The target is a WH1 domain-containing protein from Mesangiospermae.

Target sequence: MPPPPPTNGGKLTPNLAMDAEGTRLLNLTVLQRLDPAVEDILITAAHVTLYDFNIDLNQWSRKDVEGSLFVVKRNTQPRFQFIVMNRRNTDNLVEDLLSDFEYELQPPYLLYRNAAQEVNGIWFYNQQDCDAVANLFGRILNAYARVPPKAKVPSTKRFFSPRLYMGVVLIDLC

Starting antibody Fv, with heavy (HC) and light (LC) chains each numbered sequentially: VH: EVQLQQSGPELEKPGASVKISCKASGYIFGVFNFNWVKQSNGKSLEWIGNIANVNGKTSYNQKFKGRATLTVDKSSSTAYMQLKSLTSEDSAVYYCARDHGPNPALAYWGQGTTLTVSS VL: DIQMTQSPASLSASVGETVTITCRASKNIDDELAWYQQKQGKSPQLLVYNADNLAEGVPSRFSGSGSGTQFSLKINSLQPEDFGSYYCQHYDSDPFTFGGGTKLEIK

This is the structural model for those sequences.
């Protein structure tokens, strides 16, 4: 529930866009203290809860991870991560968004496979955040896949260069 | 998009067996359960059981234990429900449904398969 | 088995009215309850999960509430497309039983 606007006696502006930018910059400062390589926050989801799936038991369990989710751009590898600033304990969740990242949108859940090859689920308190984060994941991954044809370059066997496409993706996303 | 496509209508005699299929699509990880639900007279809904897509682990409503058999073929993304020793009380619409994965609520439903058991 | 007692069994209401359907569990099921809508000749569709969370695409005139053993589905400002049958279901433990259903008819 948004707070009521200030009274007319103040010179305060109830512009949520300006409040949101200020909050984003404060959060960026906090994230940069934890990881100096963090360059920018691309998207924020205010409240998520994490689940993991035990394939042997066919069971979902709630992880001890709950808080705000940030998709970030970094100035070194990996260029993209998402981070959950954990409100339940001091162990934040950090996941790499590499070219082989796998995810599946099942609103209000976003499922993904982590580096340990385990399926996790992200429950989004706000469904719009779920859609927005999934869309951003797709744009990041599509940028990896859209390697322009290189001019005839000897000895290079790849049409795909994640670094070059991450540069292009960064321009599009920023 | 998640879709569940069931096999077509069945007409059987008492004492026979029937096998109904449900093909799932629109997922990547397959970490959900298929559930089977019977609807009698267009009203009552009864949970028959479920089967884990990942490992075939089953759970049955005791009412159907011994008569219903749930299986899954992961390579074709298809679940099956076999019901044997049919009686006229088995005449109903049978649904397959699947959950969200993390939440057991039945988020997606097939179109239903009508079974008619008559002499 | 946990039994789900749903009431009323049938309900007549006019467009624009507010209706409430209730469901009682024979044991505490916390918030592990779903509501489904079934229109004539169609498959059930998920409306509410975990007692009070709307499924994707469900209009905000629907709301679920309750916990423990007492649950309600409320439909504000009833629309013509809302008539049909409504079912609760728990998923606390096997078997995942349904309520007996409520047929909502337009006056």
């Amino acid at each position: 529930m948004p707070p009521p606007p200030p009274t007319n006696g103040g010179k305060l502006t109830p512009n949520l866009a300006m409040d949101a930018e200020g909050t984003r910059l404060l959060n960026l400062t906090v994230l940069q203290r934890l990881d100096p390589a963090v360059e920018d926050i691309l998207i924020t989801a205010a409240h998520v809860t994490l689940y993991d799936f035990n394939i042997d038991l066919n069971q979902w369990s709630r992880k001890d991870v709950e808080g705000s989710l940030f998709v970030v751009k970094r100035n070194t590898q990996p260029r993209f991560q998402f981070i959950v600033m954990n409100r339940r304990n001091t162990d934040n969740l950090v996941e790499d968004l590499l070219s082989d990242f796998e995810y599946e949108l099942q609103p209000p859940y976003l499922l993904y496979r982590n580096a340990a090859q385990e399926v996790n689920g992200i429950w989004f308190y706000n469904q719009q955040d779920c859609d927005a984060v999934a869309n951003l994941f797709g744009r990041i991954l599509n940028a990896y896949a859209r390697v322009p044809p290189k001019a005839k370059v000897p000895s290079t066997k790849r049409f795909f260069s994640p670094r070059l496409y991450m540069g292009v993706v960064l321009i599009d996303l920023c | 998009e998640v879709q569940l496509q069931q096999s077509g209508p069945e007409l059987e005699k008492p004492g026979a067996s029937v096998k109904i299929s449900c093909k799932a699509s629109g997922y990547i990880f397959g970490v959900f359960n298929f559930n089977w639900v019977k609807q009698s007279n267009g009203k009552s809904l009864e949970w028959i059981g479920n089967i884990a897509n990942v490992n075939g682990k089953t759970s049955y409503n005791q009412k159907f234990k011994g008569r219903a058999t749930l299986t899954v073929d992961k390579s074709s993304s298809t679940a099956y429900m076999q019901l044997k020793s049919l009686t006229s009380e088995d005449s109903a619409v049978y649904y397959c449904a699947r959950d969200h994965g993390p939440n057991p609520a039945l988020a997606y439903w097939g179109q239903g398969t009508t079974l008619t058991v008559s002499s | 088995d946990i039994q789900m007692t749903q009431s009323p069994a049938s309900l007549s209401a006019s467009v624009g009215e507010t209706v409430t359907i209730t469901c009682r569990a024979s044991k505490n099921i916390d918030d592990e309850l779903a509501w489904y809508q079934q229109k004539q000749g169609k498959s059930p569709q998920l409306l509410v999960y975990n007692a009070d969370n709307l499924a994707e695409g469900v209009p905000s005139r629907f709301s679920g509430s309750g916990s423990g053993t007492q649950f309600s589905l409320k439909i504000n400002s009833l629309q013509p497309e809302d008539f049909g049958s409504y079912y609760c279901q728990h998923y606390d433990s096997d078997p995942f039983t349904f309520g007996g259903g409520t047929k909502l008819e337009i006056k």

All structures and binding effects here are computed predictions, not experimental measurements.

## Trial 1: HC 29 and 103

With F to N at HC position 29 and N to D at HC position 103, predicted engagement of the target wanes sharply. HC F29 normally nestles among target E102, Y103, E104, L111, Y112, R113 and V119, while HC N103 rests against target Y109. The variant cannot be placed reliably. Swapping the ring for a small polar amide is a plausible cause, though the new charge may contribute. The starting design remains the current lead.

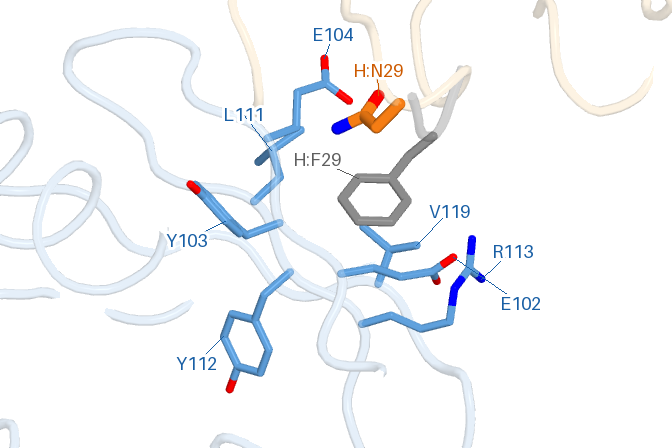
HC F29N overlaid on the earlier pose near target E104, L111 and R113, with the old side chain gray, the new one orange and target residues blue. Each close-up shows one of several predicted models, with close polar atoms joined by dashes; the description keeps to bonds found in a majority of the models.

## Trial 2: HC 27 and 29

Y to P at HC position 27 plus F to Y at HC position 29 is predicted to be strongly affinity-reducing. No dependable binding mode emerges. HC Y27 only grazes target E104, but proline could distort the loop, and the added hydroxyl at HC 29 may not fit beside target L111 and V119. Neither substitution is kept.

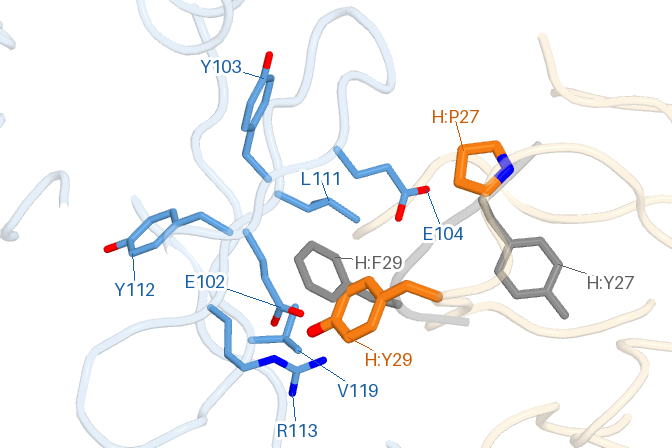
HC F29Y and Y27P overlaid on the earlier pose, with target E104, L111 and V119.

## Trial 3: HC 33 and 52

Carrying N to K at HC position 33 and A to G at HC position 52, the binder is expected to attach more firmly. HC 33 trades its hydrogen bond to target N58 for simple contact, and HC 52 nearly loses touch with that residue. Meanwhile, the backbones of HC F32, N53 and V54 gain hydrogen bonds to target N58, although HC Y108 loses its bond to target Q106. Removing the methyl may let the asparagine settle against the backbone, but the substitutions are not tested separately. This variant becomes the current lead.

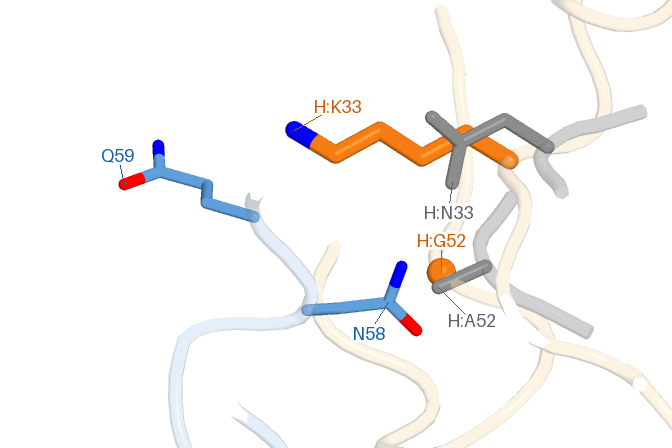
HC N33K and A52G with target N58 and Q59.

## Trial 4: HC 29 and 102

After F to G at HC position 29 and P to I at HC position 102, modelled engagement falls steeply. Glycine removes the ring from the patch around target L111, and isoleucine replaces a rigid proline lying against target Y51, W60 and Y109. Either could explain why no convincing complex forms. The current lead stands.

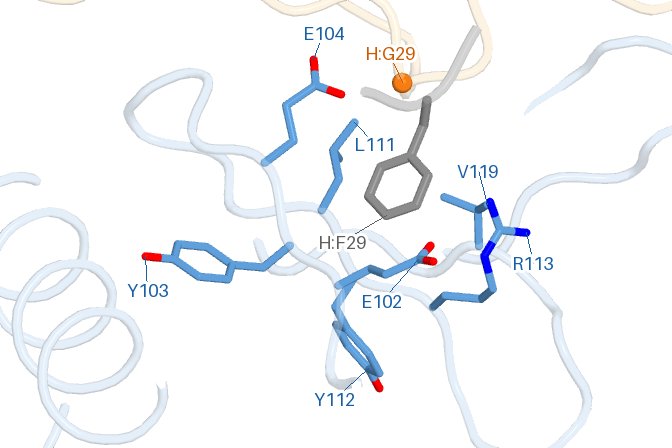
HC F29G overlaid on the earlier pose, with target E104, L111 and R113.

## Trial 5: HC 102 and 108

P to L at HC position 102 with Y to L at HC position 108 comes out as strongly affinity-reducing in the prediction. Leucine at HC 102 still meets target Y51 and W60 but misses Y109, and HC 108 gives up its faint contact with target Q106. The binder also moves, losing hydrogen bonds from HC V31 to target W60 and HC R98 to target Q106. Proline may supply a loop shape that greasiness alone cannot replace. Both substitutions are dropped.

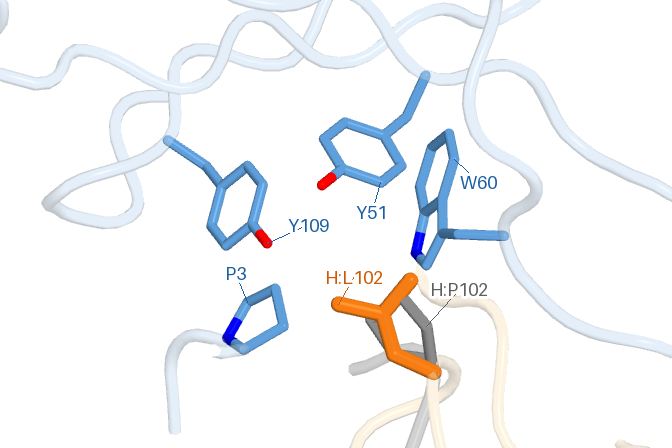
HC P102L with the old binder overlaid on the new pose, near target Y51, W60 and Y109.

## Trial 6: HC 55 and 101

Given N to D at HC position 55 and G to D at HC position 101, the binder is predicted to hold far less firmly. In the current lead, HC N55 hydrogen-bonds to target N58 and the backbone of target D56, while the HC G101 backbone bonds to target Q106. The variant's placement is uncertain. Aspartate lacks asparagine's side-chain donor and could repel target D56, and there may be little room for a side chain at HC 101. Neither is retained.

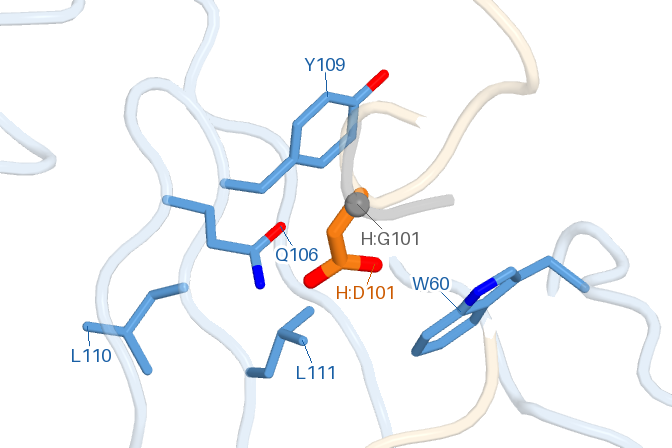
HC G101D overlaid on the earlier pose, with target W60, Q106 and Y109.

## Trial 7: HC 100 and LC 56

Computed engagement intensifies with H to F at HC position 100 and E to T at LC position 56. Phenylalanine gives up histidine's hydrogen bond to the target P107 backbone but lies against target P108 as well as Y109, a good setting for a nonpolar ring. Threonine keeps the contact with target P107, adds a hydrogen bond to target Q127 and removes a negative charge that sat near target D131 in the starting design.

Elsewhere, HC G26 and Y108 gain bonds to target Q106 as HC R98 loses its own, HC P102 reaches target L111, and HC F32 and K33 let go of target N58. Either substitution could drive the gain, and the pair becomes the current lead.

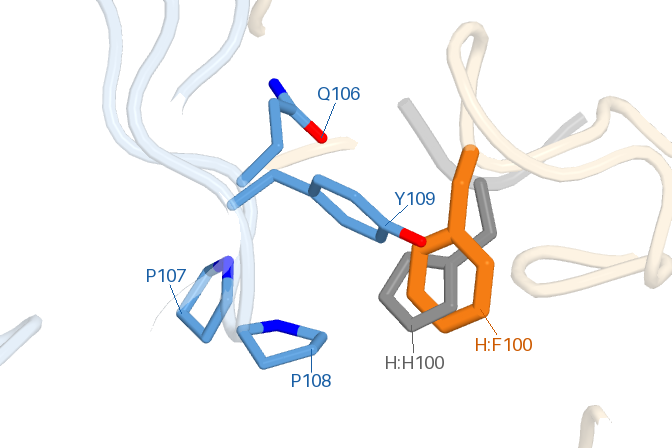
HC H100F with target P107, P108 and Y109.

## Trial 8: HC 54 and LC 56

V to F at HC position 54 with T to Y at LC position 56 is predicted to be roughly affinity-neutral. The phenylalanine meets target F53 and I55 just as valine does and keeps the backbone bond to target N58. The tyrosine still touches target P107 and Q127 but hydrogen-bonds to target D131 instead of Q127. Both sites seem to accept a ring without clear benefit, so the current lead stays.

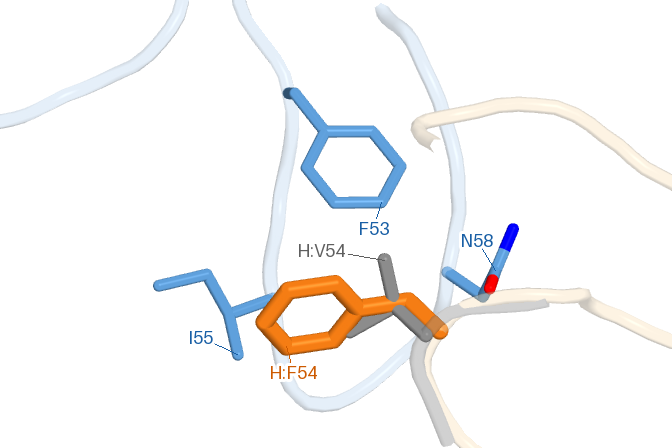
HC V54F with target F53, I55 and N58.

## Trial 9: HC 26 and LC 55

With G to M at HC position 26 and A to S at LC position 55, the binder should, by the prediction, attach about as firmly. HC 26 bonds to target Q106 through its backbone, which methionine preserves, and LC 55 makes no lasting target contact in either form. Neither is carried forward.

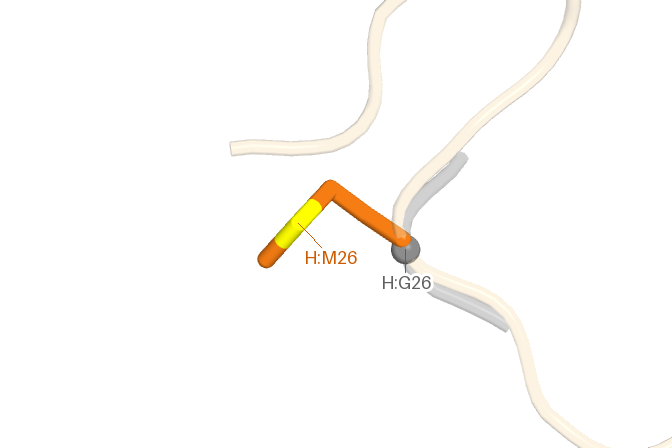
HC G26M, with no target residue near enough to draw.

## Trial 10: HC 52 and 54

Predicted engagement weakens with G to F at HC position 52 and V to I at HC position 54. The new ring contacts target F53 and N58, but HC 54 now only brushes F53, losing target I55 and its backbone bond to N58. HC N55 also exchanges its bond to the target D56 backbone for one to N58. Since HC 54 accepts phenylalanine in trial 8, crowding from HC 52 is the likelier explanation, though isoleucine's shape could matter. The current lead is unchanged.

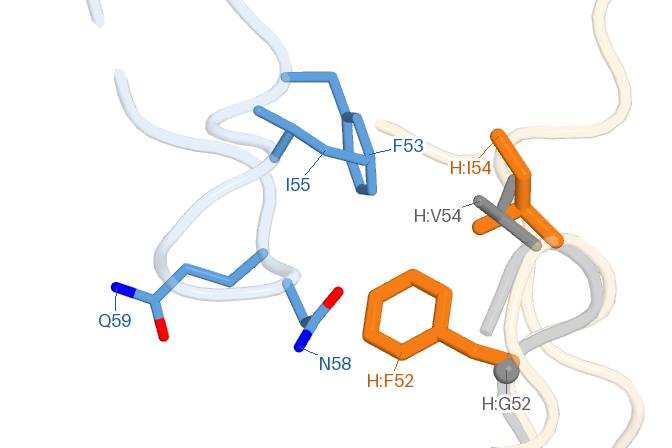
HC V54I and G52F with target F53, I55 and N58.

## Trial 11: HC 26 and 101

G to N at HC position 26 plus G to Y at HC position 101 classifies as strongly affinity-reducing in the model. These glycines make backbone hydrogen bonds to target Q106 and W60, respectively, and the variant finds no trustworthy fit. HC 26 tolerates methionine, whereas both replacements at HC 101 accompany large losses, suggesting that this position needs glycine's small size or flexibility. Both are discarded.

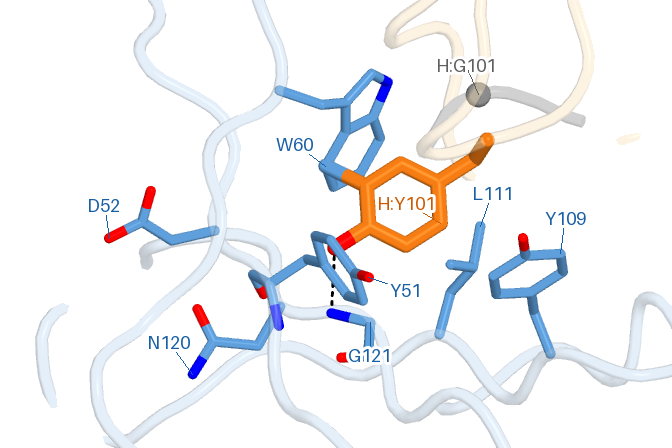
HC G101Y with target Y51, W60, Y109 and L111.

## Trial 12: HC 29 and LC 56

Bearing F to L at HC position 29 and T to E at LC position 56, the binder is expected to attach less firmly. Leucine keeps the backbone bond to target E104 and touches target L111, Y112 and R113, but misses E102, Y103 and V119. The restored glutamate loses the hydrogen bond to target Q127, and HC G26 loses its bond to target Q106. Both substitutions may cost something, and neither is kept.

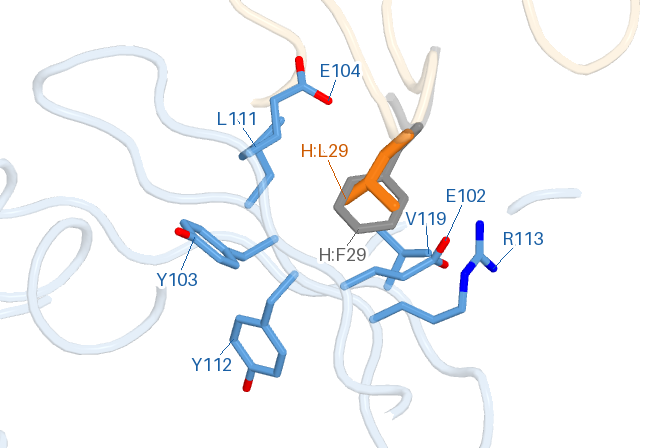
HC F29L with target E104, L111, Y112 and R113.

## Trial 13: HC 27 and 29

Modelled engagement declines with Y to G at HC position 27 and F to L at HC position 29. HC 27 has only marginal target contact before and after, while leucine again falls short of target E102, Y103 and V119. Backbone bonds from HC G26 to target Q106 and HC V31 to target W60 disappear, and new contacts, including HC I28 with target E102, apparently do not compensate. The current lead holds.

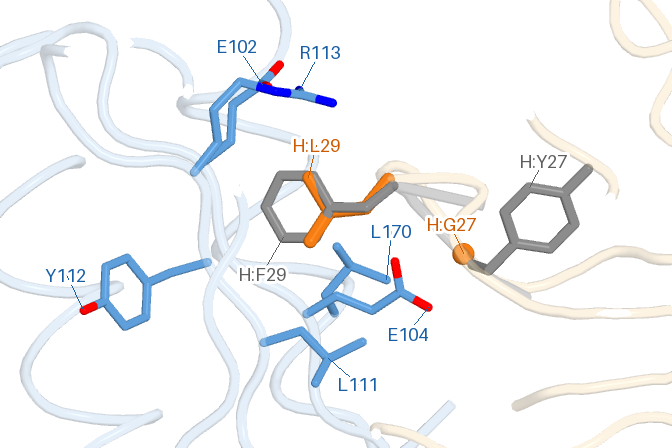
HC F29L and Y27G with the old binder overlaid on the new pose, near target E104, L111 and R113.

## Trial 14: HC 29 and 31

F to L at HC position 29 with V to I at HC position 31 is computed to be affinity-reducing. Leucine reaches target E102 here but misses Y103, R113 and V119. Isoleucine keeps contact with target F53 and W60 but loses V119 and the backbone bond to W60. The recurring deficit suggests that leucine underfills the HC 29 site, although it is never tested alone. The pair is not adopted.

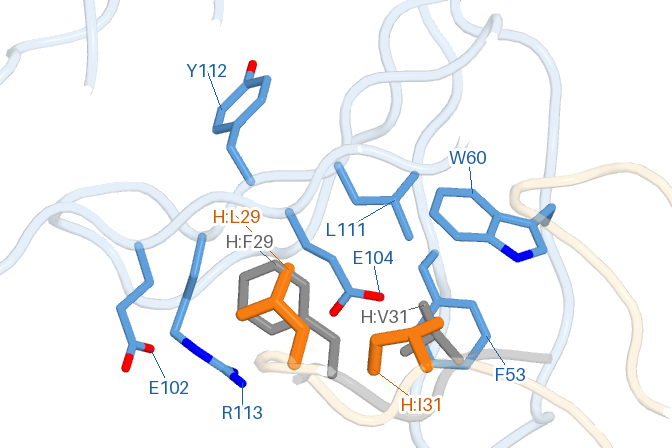
HC F29L and V31I with target F53, W60, E104 and L111.

## Trial 15: HC 102 and LC 54

Carrying P to Y at HC position 102 and L to E at LC position 54, the binder is predicted to attach far less firmly. No reliable complex results. LC L54 has no stable target contact, so suspicion falls mainly on replacing the compact proline among target Y51, W60, Y109 and L111. Neither substitution is kept.

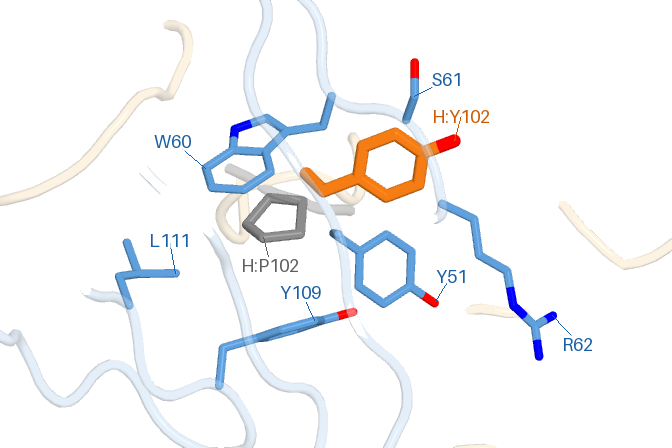
HC P102Y overlaid on the earlier pose, with target Y51, W60, Y109 and L111.

## What the target wants

The best design overall comes from trial 7 and carries HC N33K, A52G and H100F with LC E56T. It is predicted to bind far better than the start, with a confidently modelled interface.

Final sequence: VH: EVQLQQSGPELEKPGASVKISCKASGYIFGVFKFNWVKQSNGKSLEWIGNIGNVNGKTSYNQKFKGRATLTVDKSSSTAYMQLKSLTSEDSAVYYCARDFGPNPALAYWGQGTTLTVSS VL: DIQMTQSPASLSASVGETVTITCRASKNIDDELAWYQQKQGKSPQLLVYNADNLATGVPSRFSGSGSGTQFSLKINSLQPEDFGSYYCQHYDSDPFTFGGGTKLEIK

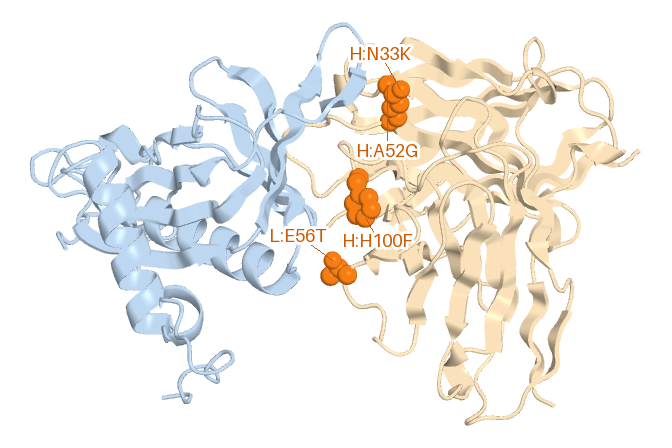
The final complex, with the target pale blue, the binder pale orange and side chains that differ from the start as orange spheres.

Although every substitution is tested in a pair, the predictions consistently favor phenylalanine at HC 29, spanning the target strands around E104, L111 and V119. They also favor glycine at HC 101 and proline at HC 102 beside target W60 and Y109, with valine at HC 31 against target F53 and W60.

Around target N58, they favor a small HC 52 that leaves room for backbone hydrogen bonds, a hydrophobic HC 54 and asparagine at HC 55. The role of lysine at HC 33 is unclear, since it ends without a steady target contact. Near target P107 and P108, the preference is for a nonpolar ring at HC 100 and an uncharged hydrogen-bonding residue at LC 56, alongside LC Y49, which bonds to target W123.

The predictions argue against shrinking HC 29 or making it polar, adding bulk at HC 52, 101 or 102, and placing acidic side chains near target D56 or D131.